# Designing a minibinder for the FKBP-type domain of trigger factor

A loop histidine, offering both its ring and its backbone to a partner, stands beside a cluster of aromatic side chains in the target, the FKBP-type PPIase domain of trigger factor from Nitrosomonas eutropha. All structures and outcomes here are computed predictions, not laboratory measurements.

Target sequence: GDRVNINYQGSLDGKNFAGGQADNYSVILGNGHLLEDFEASILGMSTGQEKTFDMTFPEDYSGKEVAGKKVTFTITLNKVEAPKLP

Starting minibinder, 86 residues: MSERERARRLGRLLWRIADEEKVPDEVKAALLPHNPRRAKKPEDLLSDIVREIRENIKSEEARRRFERALERAFRELEEEEARENQ

A model of the two together, with the target as the first chain:
Amino acid sequence: GDRVNINYQGSLDGKNFAGGQADNYSVILGNGHLLEDFEASILGMSTGQEKTFDMTFPEDYSGKEVAGKKVTFTITLNKVEAPKLP
Amino acid sequence: MSERERARRLGRLLWRIADEEKVPDEVKAALLPHNPRRAKKPEDLLSDIVREIRENIKSEEARRRFERALERAFRELEEEEARENQ
Repeated sequence: GDRVNINYQGSLDGKNFAGGQADNYSVILGNGHLLEDFEASILGMSTGQEKTFDMTFPEDYSGKEVAGKKVTFTITLNKVEAPKLP
Repeated sequence: MSERERARRLGRLLWRIADEEKVPDEVKAALLPHNPRRAKKPEDLLSDIVREIRENIKSEEARRRFERALERAFRELEEEEARENQ
């Protein structure tokens, strides 16, 4: 796992929703803790790239406001850090 | 109950309790892309979530509300298990 810094903004039916956006969000890729479609969209991005994609949350997702719904995410990859192994 | 199912149940409790305790939207955003179904045990979920909150949330009030929600979620998980193991 690489550590990445991203911005993201999620929307439902063309509208931002509460808790759907973050700036300067830091996360480690490749350890399986992110939703698969979310992580897959970041893989292969270049630093500085912006990408928009749709994903459907699992119907049993714990967050009821998005469970089973298609959310449009716009992600910006701000920075990639080399992995720091345990 | 398997450790993996315990982790999933903890995630559901945490999300519900965060709504009840009105945890700020920035905390919900930090949790949104996380996949609790990939955690093998509750401690895995806790480690990832605590790291994400410490790294991405600067508001002490938001962190305290999250910590209270997490403590309650863990307590409710244990109580549910105790009833089921009678």

Each trial alters the template, meaning the best design so far. Target residues are marked as such, and all others belong to the binder.

## The central loop and its neighbouring helices

What does aspartate in place of Asn35 do? The modelled interface improves greatly, and this design becomes the template. The loop residue keeps its backbone hydrogen bond with target His33 and still rests on target Leu35, while His34 takes over contact with target Leu34. Further away, the backbones of Arg12 and Leu31 gain bonds to target Ser62 and Tyr61. Aspartate forms no salt bridge with the target, so it may work by adjusting the loop's shape.

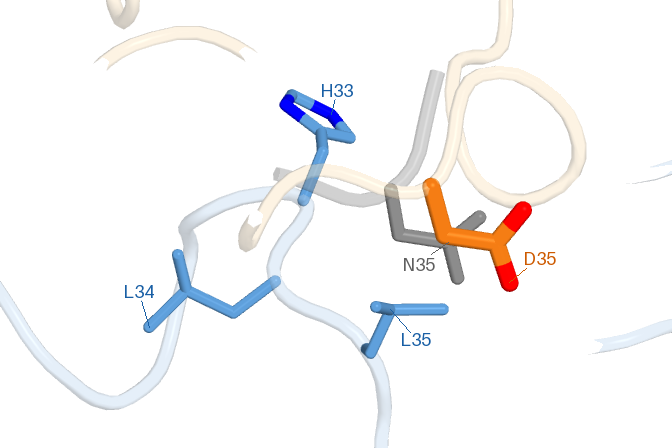
Aspartate (orange) in place of Asn35 (gray), with target His33, Leu34 and Leu35 (blue). In every panel, a dashed line is a polar contact in that particular model; the text goes by what most predictions agree on, which may be fewer bonds.

How does helix 3 take tyrosine in place of Leu45 and glutamate in place of Asn56? The pair is inferior by the score and is dropped. Glu56 preserves the contacts with target Tyr25 and Ser26, and Tyr45 only grazes target His33, where leucine had no steady partner. Asp48 and Glu52 lose hydrogen bonds to target His33 and Tyr25, which may contribute.

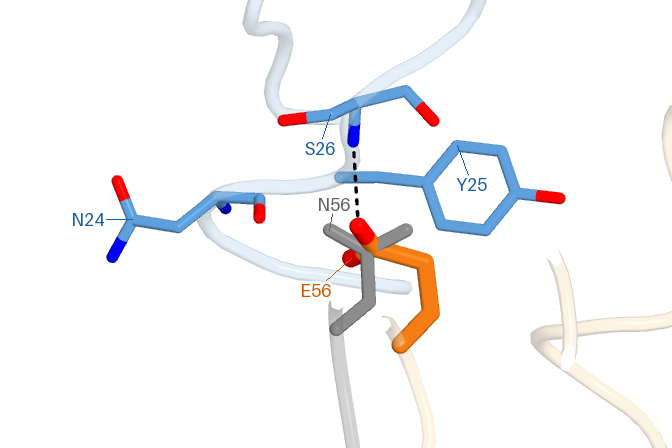
Glutamate in place of Asn56, with target Asn24, Tyr25 and Ser26.

What follows from asparagine in place of Asp19 and lysine in place of Arg38? Predicted binding is essentially unchanged, so the template stays. Lys38 retains the loop's hydrogen bond to the backbone of target Leu34, but trades a salt bridge with target Glu39 for packing against target Gly32 and His33, perhaps an even exchange. Asn19, in helix 1, just brushes target Glu65.

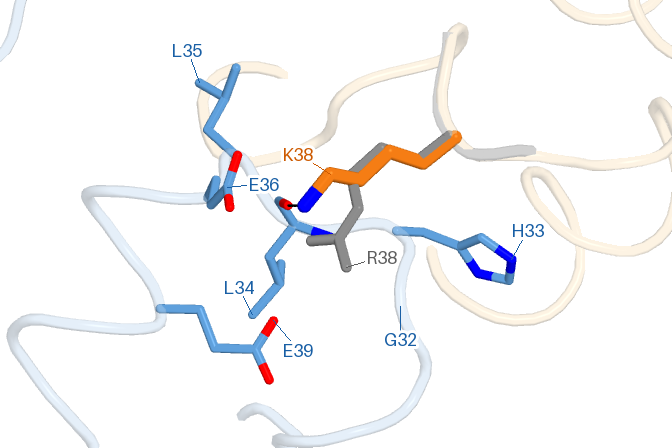
Lysine in place of Arg38, with target Gly32 through Glu36 and Glu39.

What about asparagine in place of Pro33 with leucine in place of Asn56? The design is expected to be a much weaker binder and is discarded. Pro33 lay against target Tyr8 and Phe38 and shared a backbone bond with target Leu35, while Asn56 bonded to the backbone of target Ser26. The variant cannot be placed reliably. A polar, more flexible residue plausibly suits that aromatic surface poorly, but either change could be responsible.

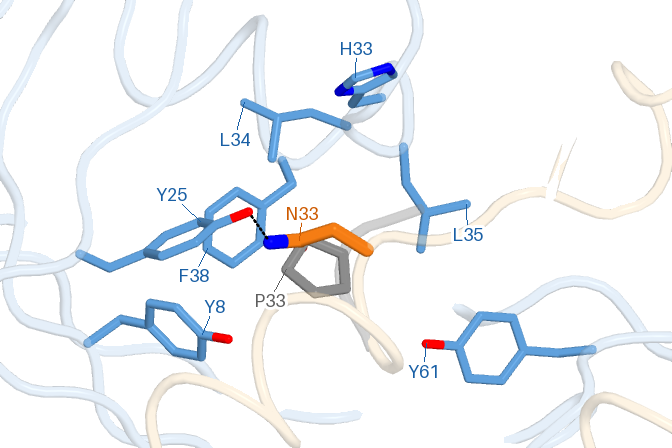
Asparagine in place of Pro33, with target residues including Tyr8, Tyr25, Leu35 and Phe38.

How do valine in place of Leu31 and glutamine in place of Glu55 fare? They are predicted to impair binding severely, and neither is kept. In helix 2, position 31 loses its backbone bond to target Tyr61. In helix 3, neutral glutamine gives up the salt bridge with target Arg3, although Glu52 picks one up. Both the lost charge and valine's poor fit to helices could matter.

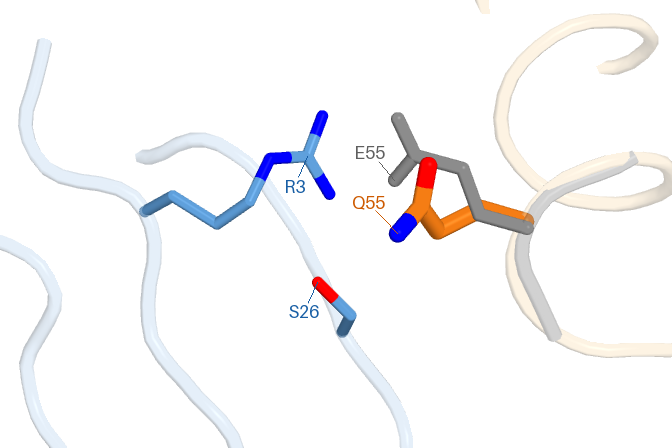
Glutamine in place of Glu55, with target Arg3 and Ser26.

What happens with tyrosine in place of Asp48? The modelled interface deteriorates, so aspartate remains. From helix 3, it hydrogen-bonds to target His33. Tyrosine instead leans on target His33 and Asn31 and bonds to the latter's backbone, while Glu52 stops packing against target Tyr25. The added bulk apparently does not repay what is lost.

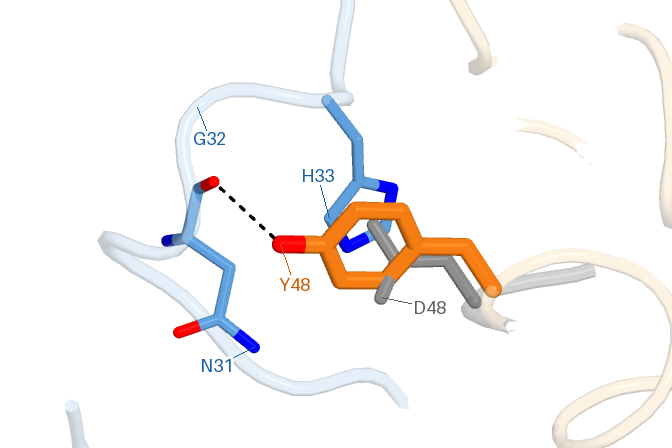
Tyrosine in place of Asp48, with target Asn31, Gly32 and His33.

What comes of phenylalanine in place of His34 with lysine in place of Arg38? The pair is predicted to boost binding, and both join Asp35 in the template. Histidine contacted target Leu34, whereas phenylalanine covers target His33 as well. Lys38 forms a salt bridge with target Glu36, replacing arginine's links to target Glu39 and Leu34. A more hydrophobic ring probably suits this patch, but neither change is tested alone.

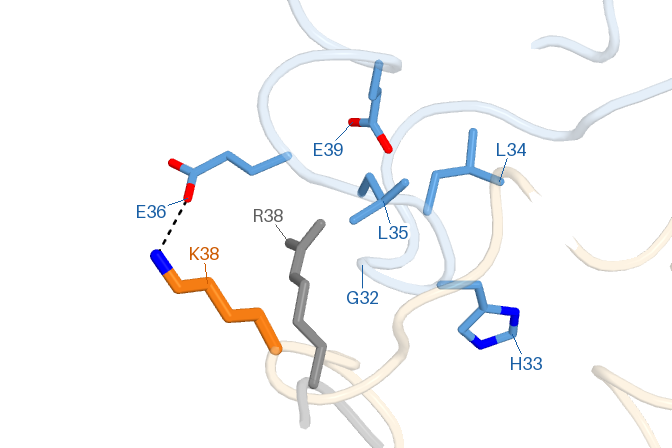
Lysine in place of Arg38, beside target residues including Leu34, Glu36 and Glu39.

## Helix 1 and the approach to helix 3

Does alanine in place of Gly11 make a difference? It is far inferior by the score, and glycine stays. A faint contact between this helix 1 position and target Ser62 disappears, as does the packing of Lys38 against target Glu36. These small losses do not explain so large an effect.

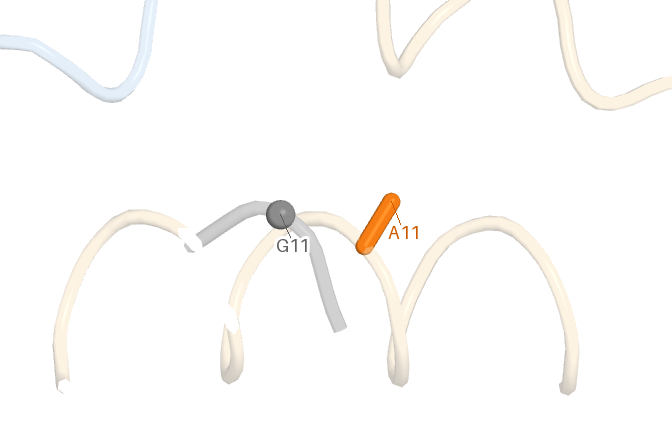
Alanine in place of Gly11, with no target residue near enough to draw.

What do asparagine in place of Asp19 and glutamate in place of Asp44 produce? A much weaker binder is expected, so the template holds. Position 19 has no steady partner either way, while the longer Glu44 reaches from the loop to hydrogen-bond with target His33. However, Lys38 loses its salt bridge, Leu32 leaves target Tyr8, and Ala39 loses its backbone bond with target Gly32. These losses may outweigh the gain.

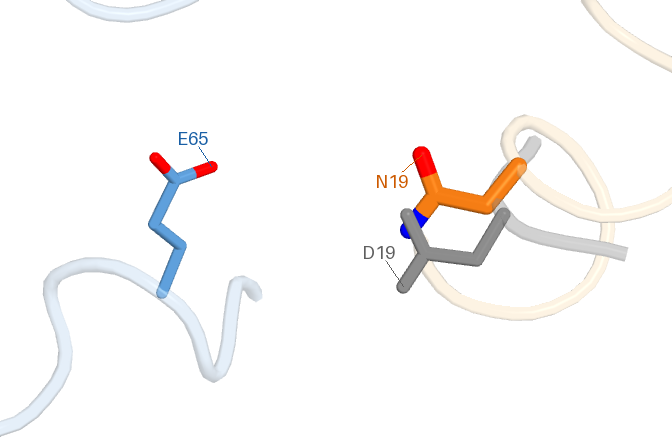
Asparagine in place of Asp19, with target Glu65.

And if glutamate in place of Arg12 accompanies glutamate in place of Asp44? The modelled interface deteriorates sharply, and both are set aside. Arg12 only skimmed target Ser62, whereas Glu12 packs against it and bonds to it through the binder backbone. Glu44 again reaches target His33. Yet Leu32 parts from target Tyr8 and Lys38 from target Glu36, suggesting that local gains come at the expense of the central fit.

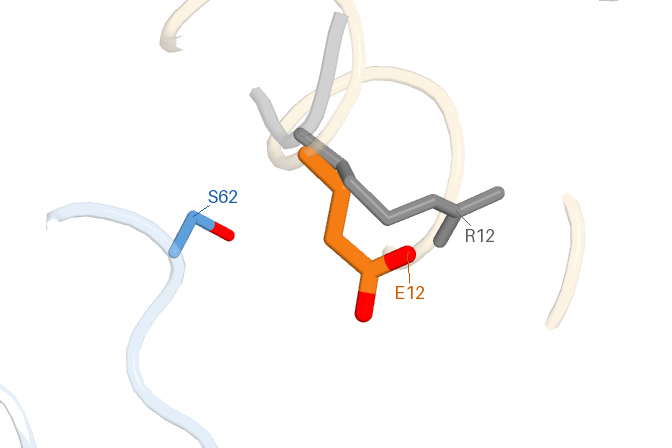
Glutamate in place of Arg12, with target Ser62.

## The aromatic pocket and its surroundings

What is the effect of proline in place of Leu32 and leucine in place of Pro36? They are predicted to diminish binding greatly and are not retained. Leu32, at the end of helix 2, sat among target Tyr8, Phe17, Phe57, Tyr61 and Phe73, while Pro36 hardly met target Gly32 and His33. No dependable bound arrangement emerges. Proline probably cannot fill the pocket as leucine does, though removing Pro36 may also loosen the loop.

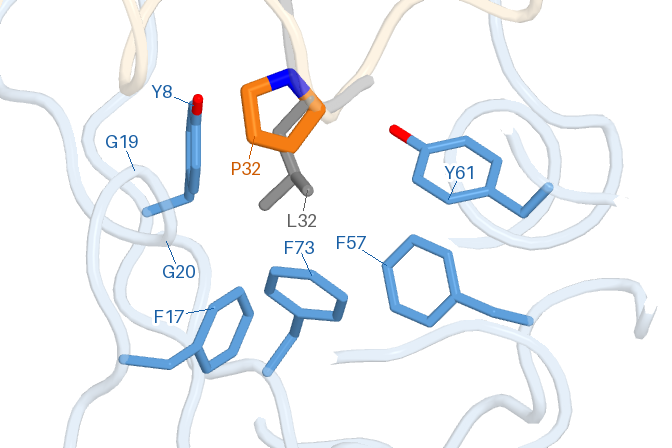
Proline in place of Leu32, with target residues including Tyr8, Phe17, Phe57, Tyr61 and Phe73.

Where do glycine in place of Lys28 and leucine in place of Phe34 lead? The result is far inferior by the score, leaving the template intact. Position 28 only grazes target Gly19 in either form. At position 34, the ring's packing against target His33 and Leu34 fades to glancing contact. Leucine may cover this patch too poorly, and glycine may destabilize helix 2.

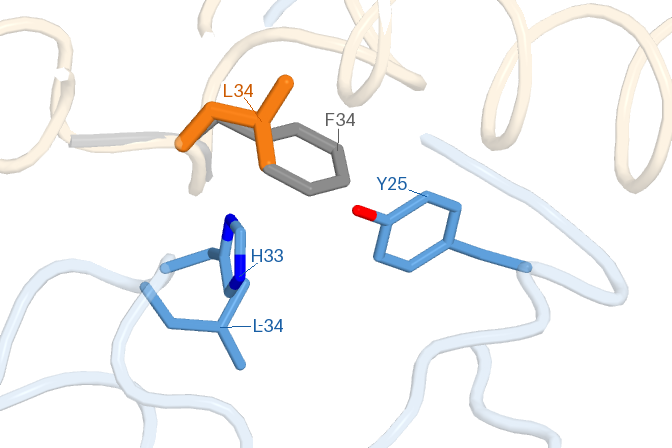
Leucine in place of Phe34, with target Tyr25, His33 and Leu34.

What does asparagine in place of Asp19 do alone? It is predicted to impair binding heavily and is rejected. Asn19 gains only a faint touch on target Glu65, while Leu32, Ala39 and Ile49 lose contacts with target Tyr8, Gly32 and His33, respectively. The same change was part of a neutral pair on an earlier template, so its cost may depend on context. Its own contacts offer no explanation.

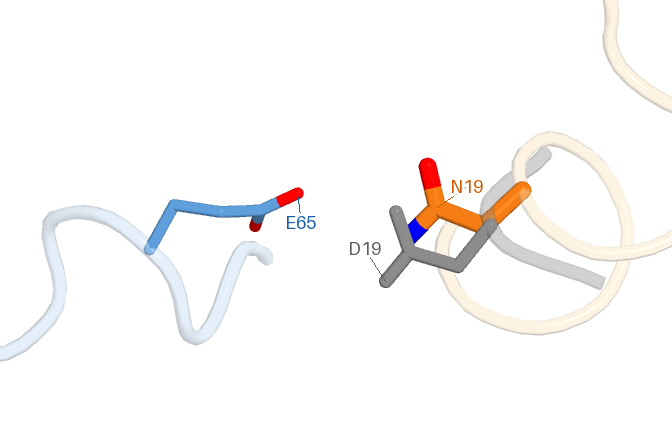
Asparagine in place of Asp19, shown beside target Glu65.

How does tyrosine in place of Trp15 combine with proline in place of Leu32? This design is expected to bind far more weakly and goes no further. Trp15 spread from helix 1 across target Tyr61, Ser62 and Gly63, but the variant has no trustworthy position on the target. Both trials containing Pro32 end this way, which casts suspicion on proline without clearing the smaller ring at position 15.

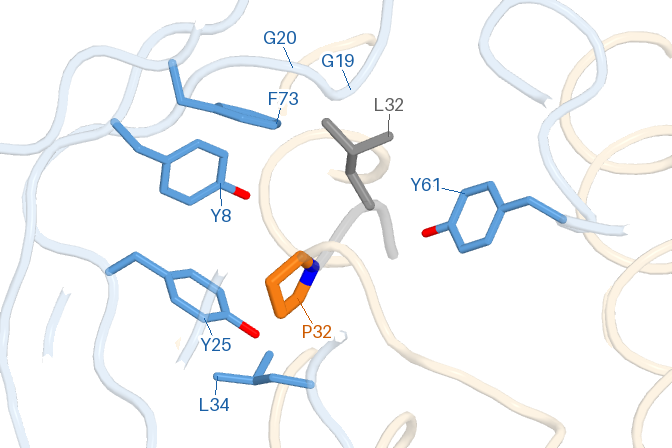
Proline in place of Leu32, with target residues including Tyr8, Tyr25, Tyr61 and Phe73.

## The rim of the interface

What about glutamate in place of Arg12 by itself? The modelled interface deteriorates greatly, so arginine stays. Glu12 again engages target Ser62, and again Leu32 loses target Tyr8 and Lys38 loses target Glu36. This change thus suffices for a large decline without Glu44, perhaps because reversing the charge shifts how the binder sits.

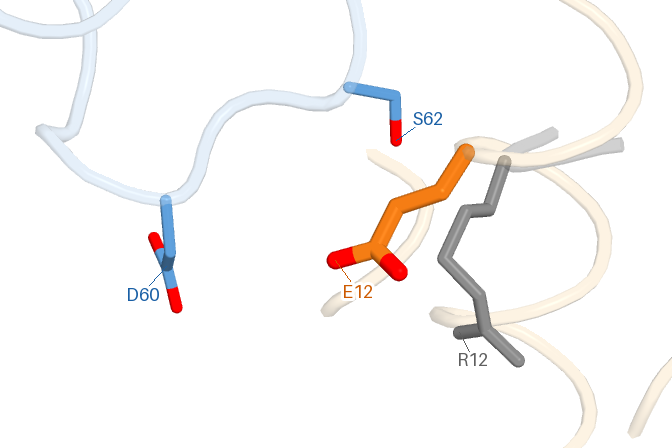
Glutamate in place of Arg12, with target Asp60 and Ser62.

What results from arginine in place of Ala29 and tyrosine in place of Leu45? The pair is far inferior by the score and is dropped. Ala29 nestled against target Gly19, its backbone bonded to target Tyr8, and in this template Leu45 rested on target His33. The new complex is too uncertain to read. Arginine may be too large for that close approach, though tyrosine could share the blame.

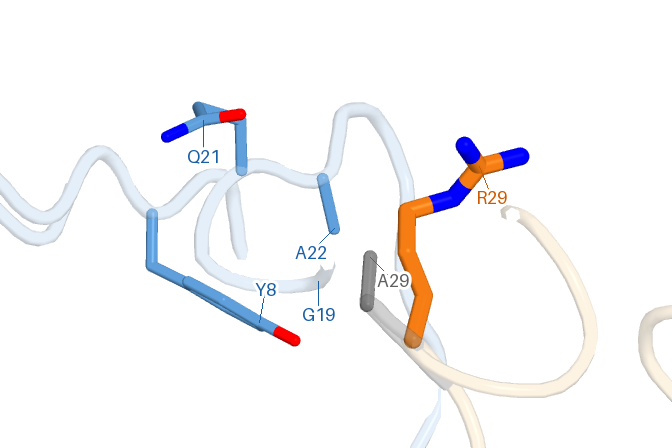
Arginine in place of Ala29, with target Tyr8, Gly19, Gln21 and Ala22.

How does the loop respond to serine in place of Lys41? The change is predicted to diminish binding steeply, and lysine remains. Neither residue steadily contacts the target, so any cause is presumably indirect. Lys38 loses target Glu36 and Ala39 its backbone bond with target Gly32, and new packing, such as Phe34 against target Val27, seems not to compensate.

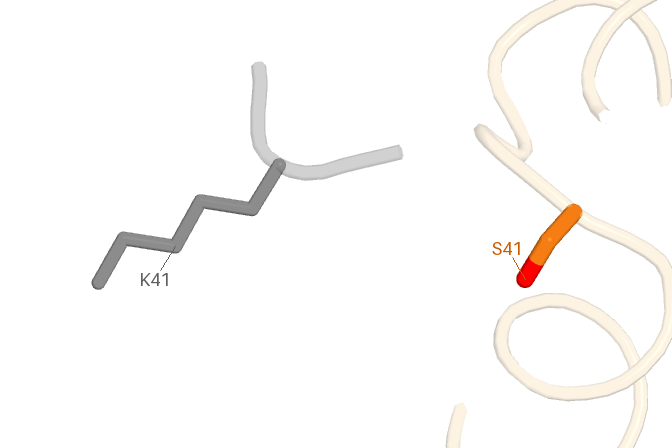
Serine in place of Lys41, with the old binder overlaid on the new pose and no target residue near enough to draw.

## The interface as a whole

The best design carries aspartate in place of Asn35, phenylalanine in place of His34 and lysine in place of Arg38. Its interface is modelled with confidence, and it is expected to be a much stronger binder than the starting design.

Final sequence: MSERERARRLGRLLWRIADEEKVPDEVKAALLPFDPRKAKKPEDLLSDIVREIRENIKSEEARRRFERALERAFRELEEEEARENQ

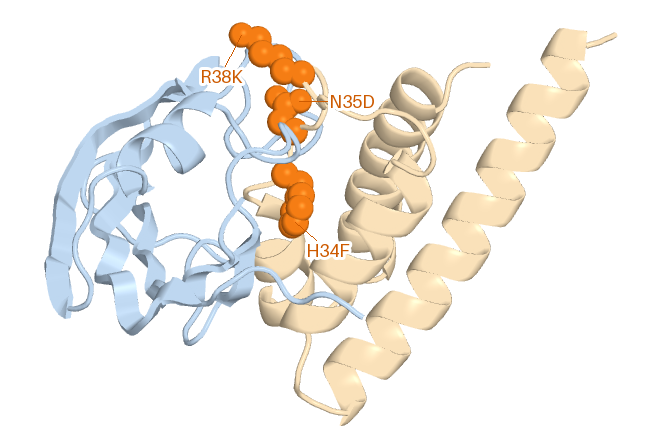
The final complex, with the target pale blue, the binder pale orange and side chains that differ from the start as orange spheres.

The predictions favor a hydrophobic centre: leucine at binder position 32 in the aromatic pocket, proline at 33 against target Tyr8, Tyr25 and Phe38, and phenylalanine at 34 over target His33 and Leu34. Aspartate at 35 is the only gain traced to a single change, and backbone bonds from Pro33, Asp35, Ala39 and Lys40 fasten the loop to the target.

Around this centre, the favored design has a broad ring at 15, a small residue at 29, lysine at 38 facing target Glu36 and an acid at 55 facing target Arg3. These preferences, like those at 32 to 34, rest on paired changes.

The predictions disfavor designs with proline at 32, asparagine at 33 or tyrosine at 45 or 48. They also favor keeping Gly11, Arg12, Asp19 and Lys41, which scarcely meet the target yet are costly to change in the ways tried.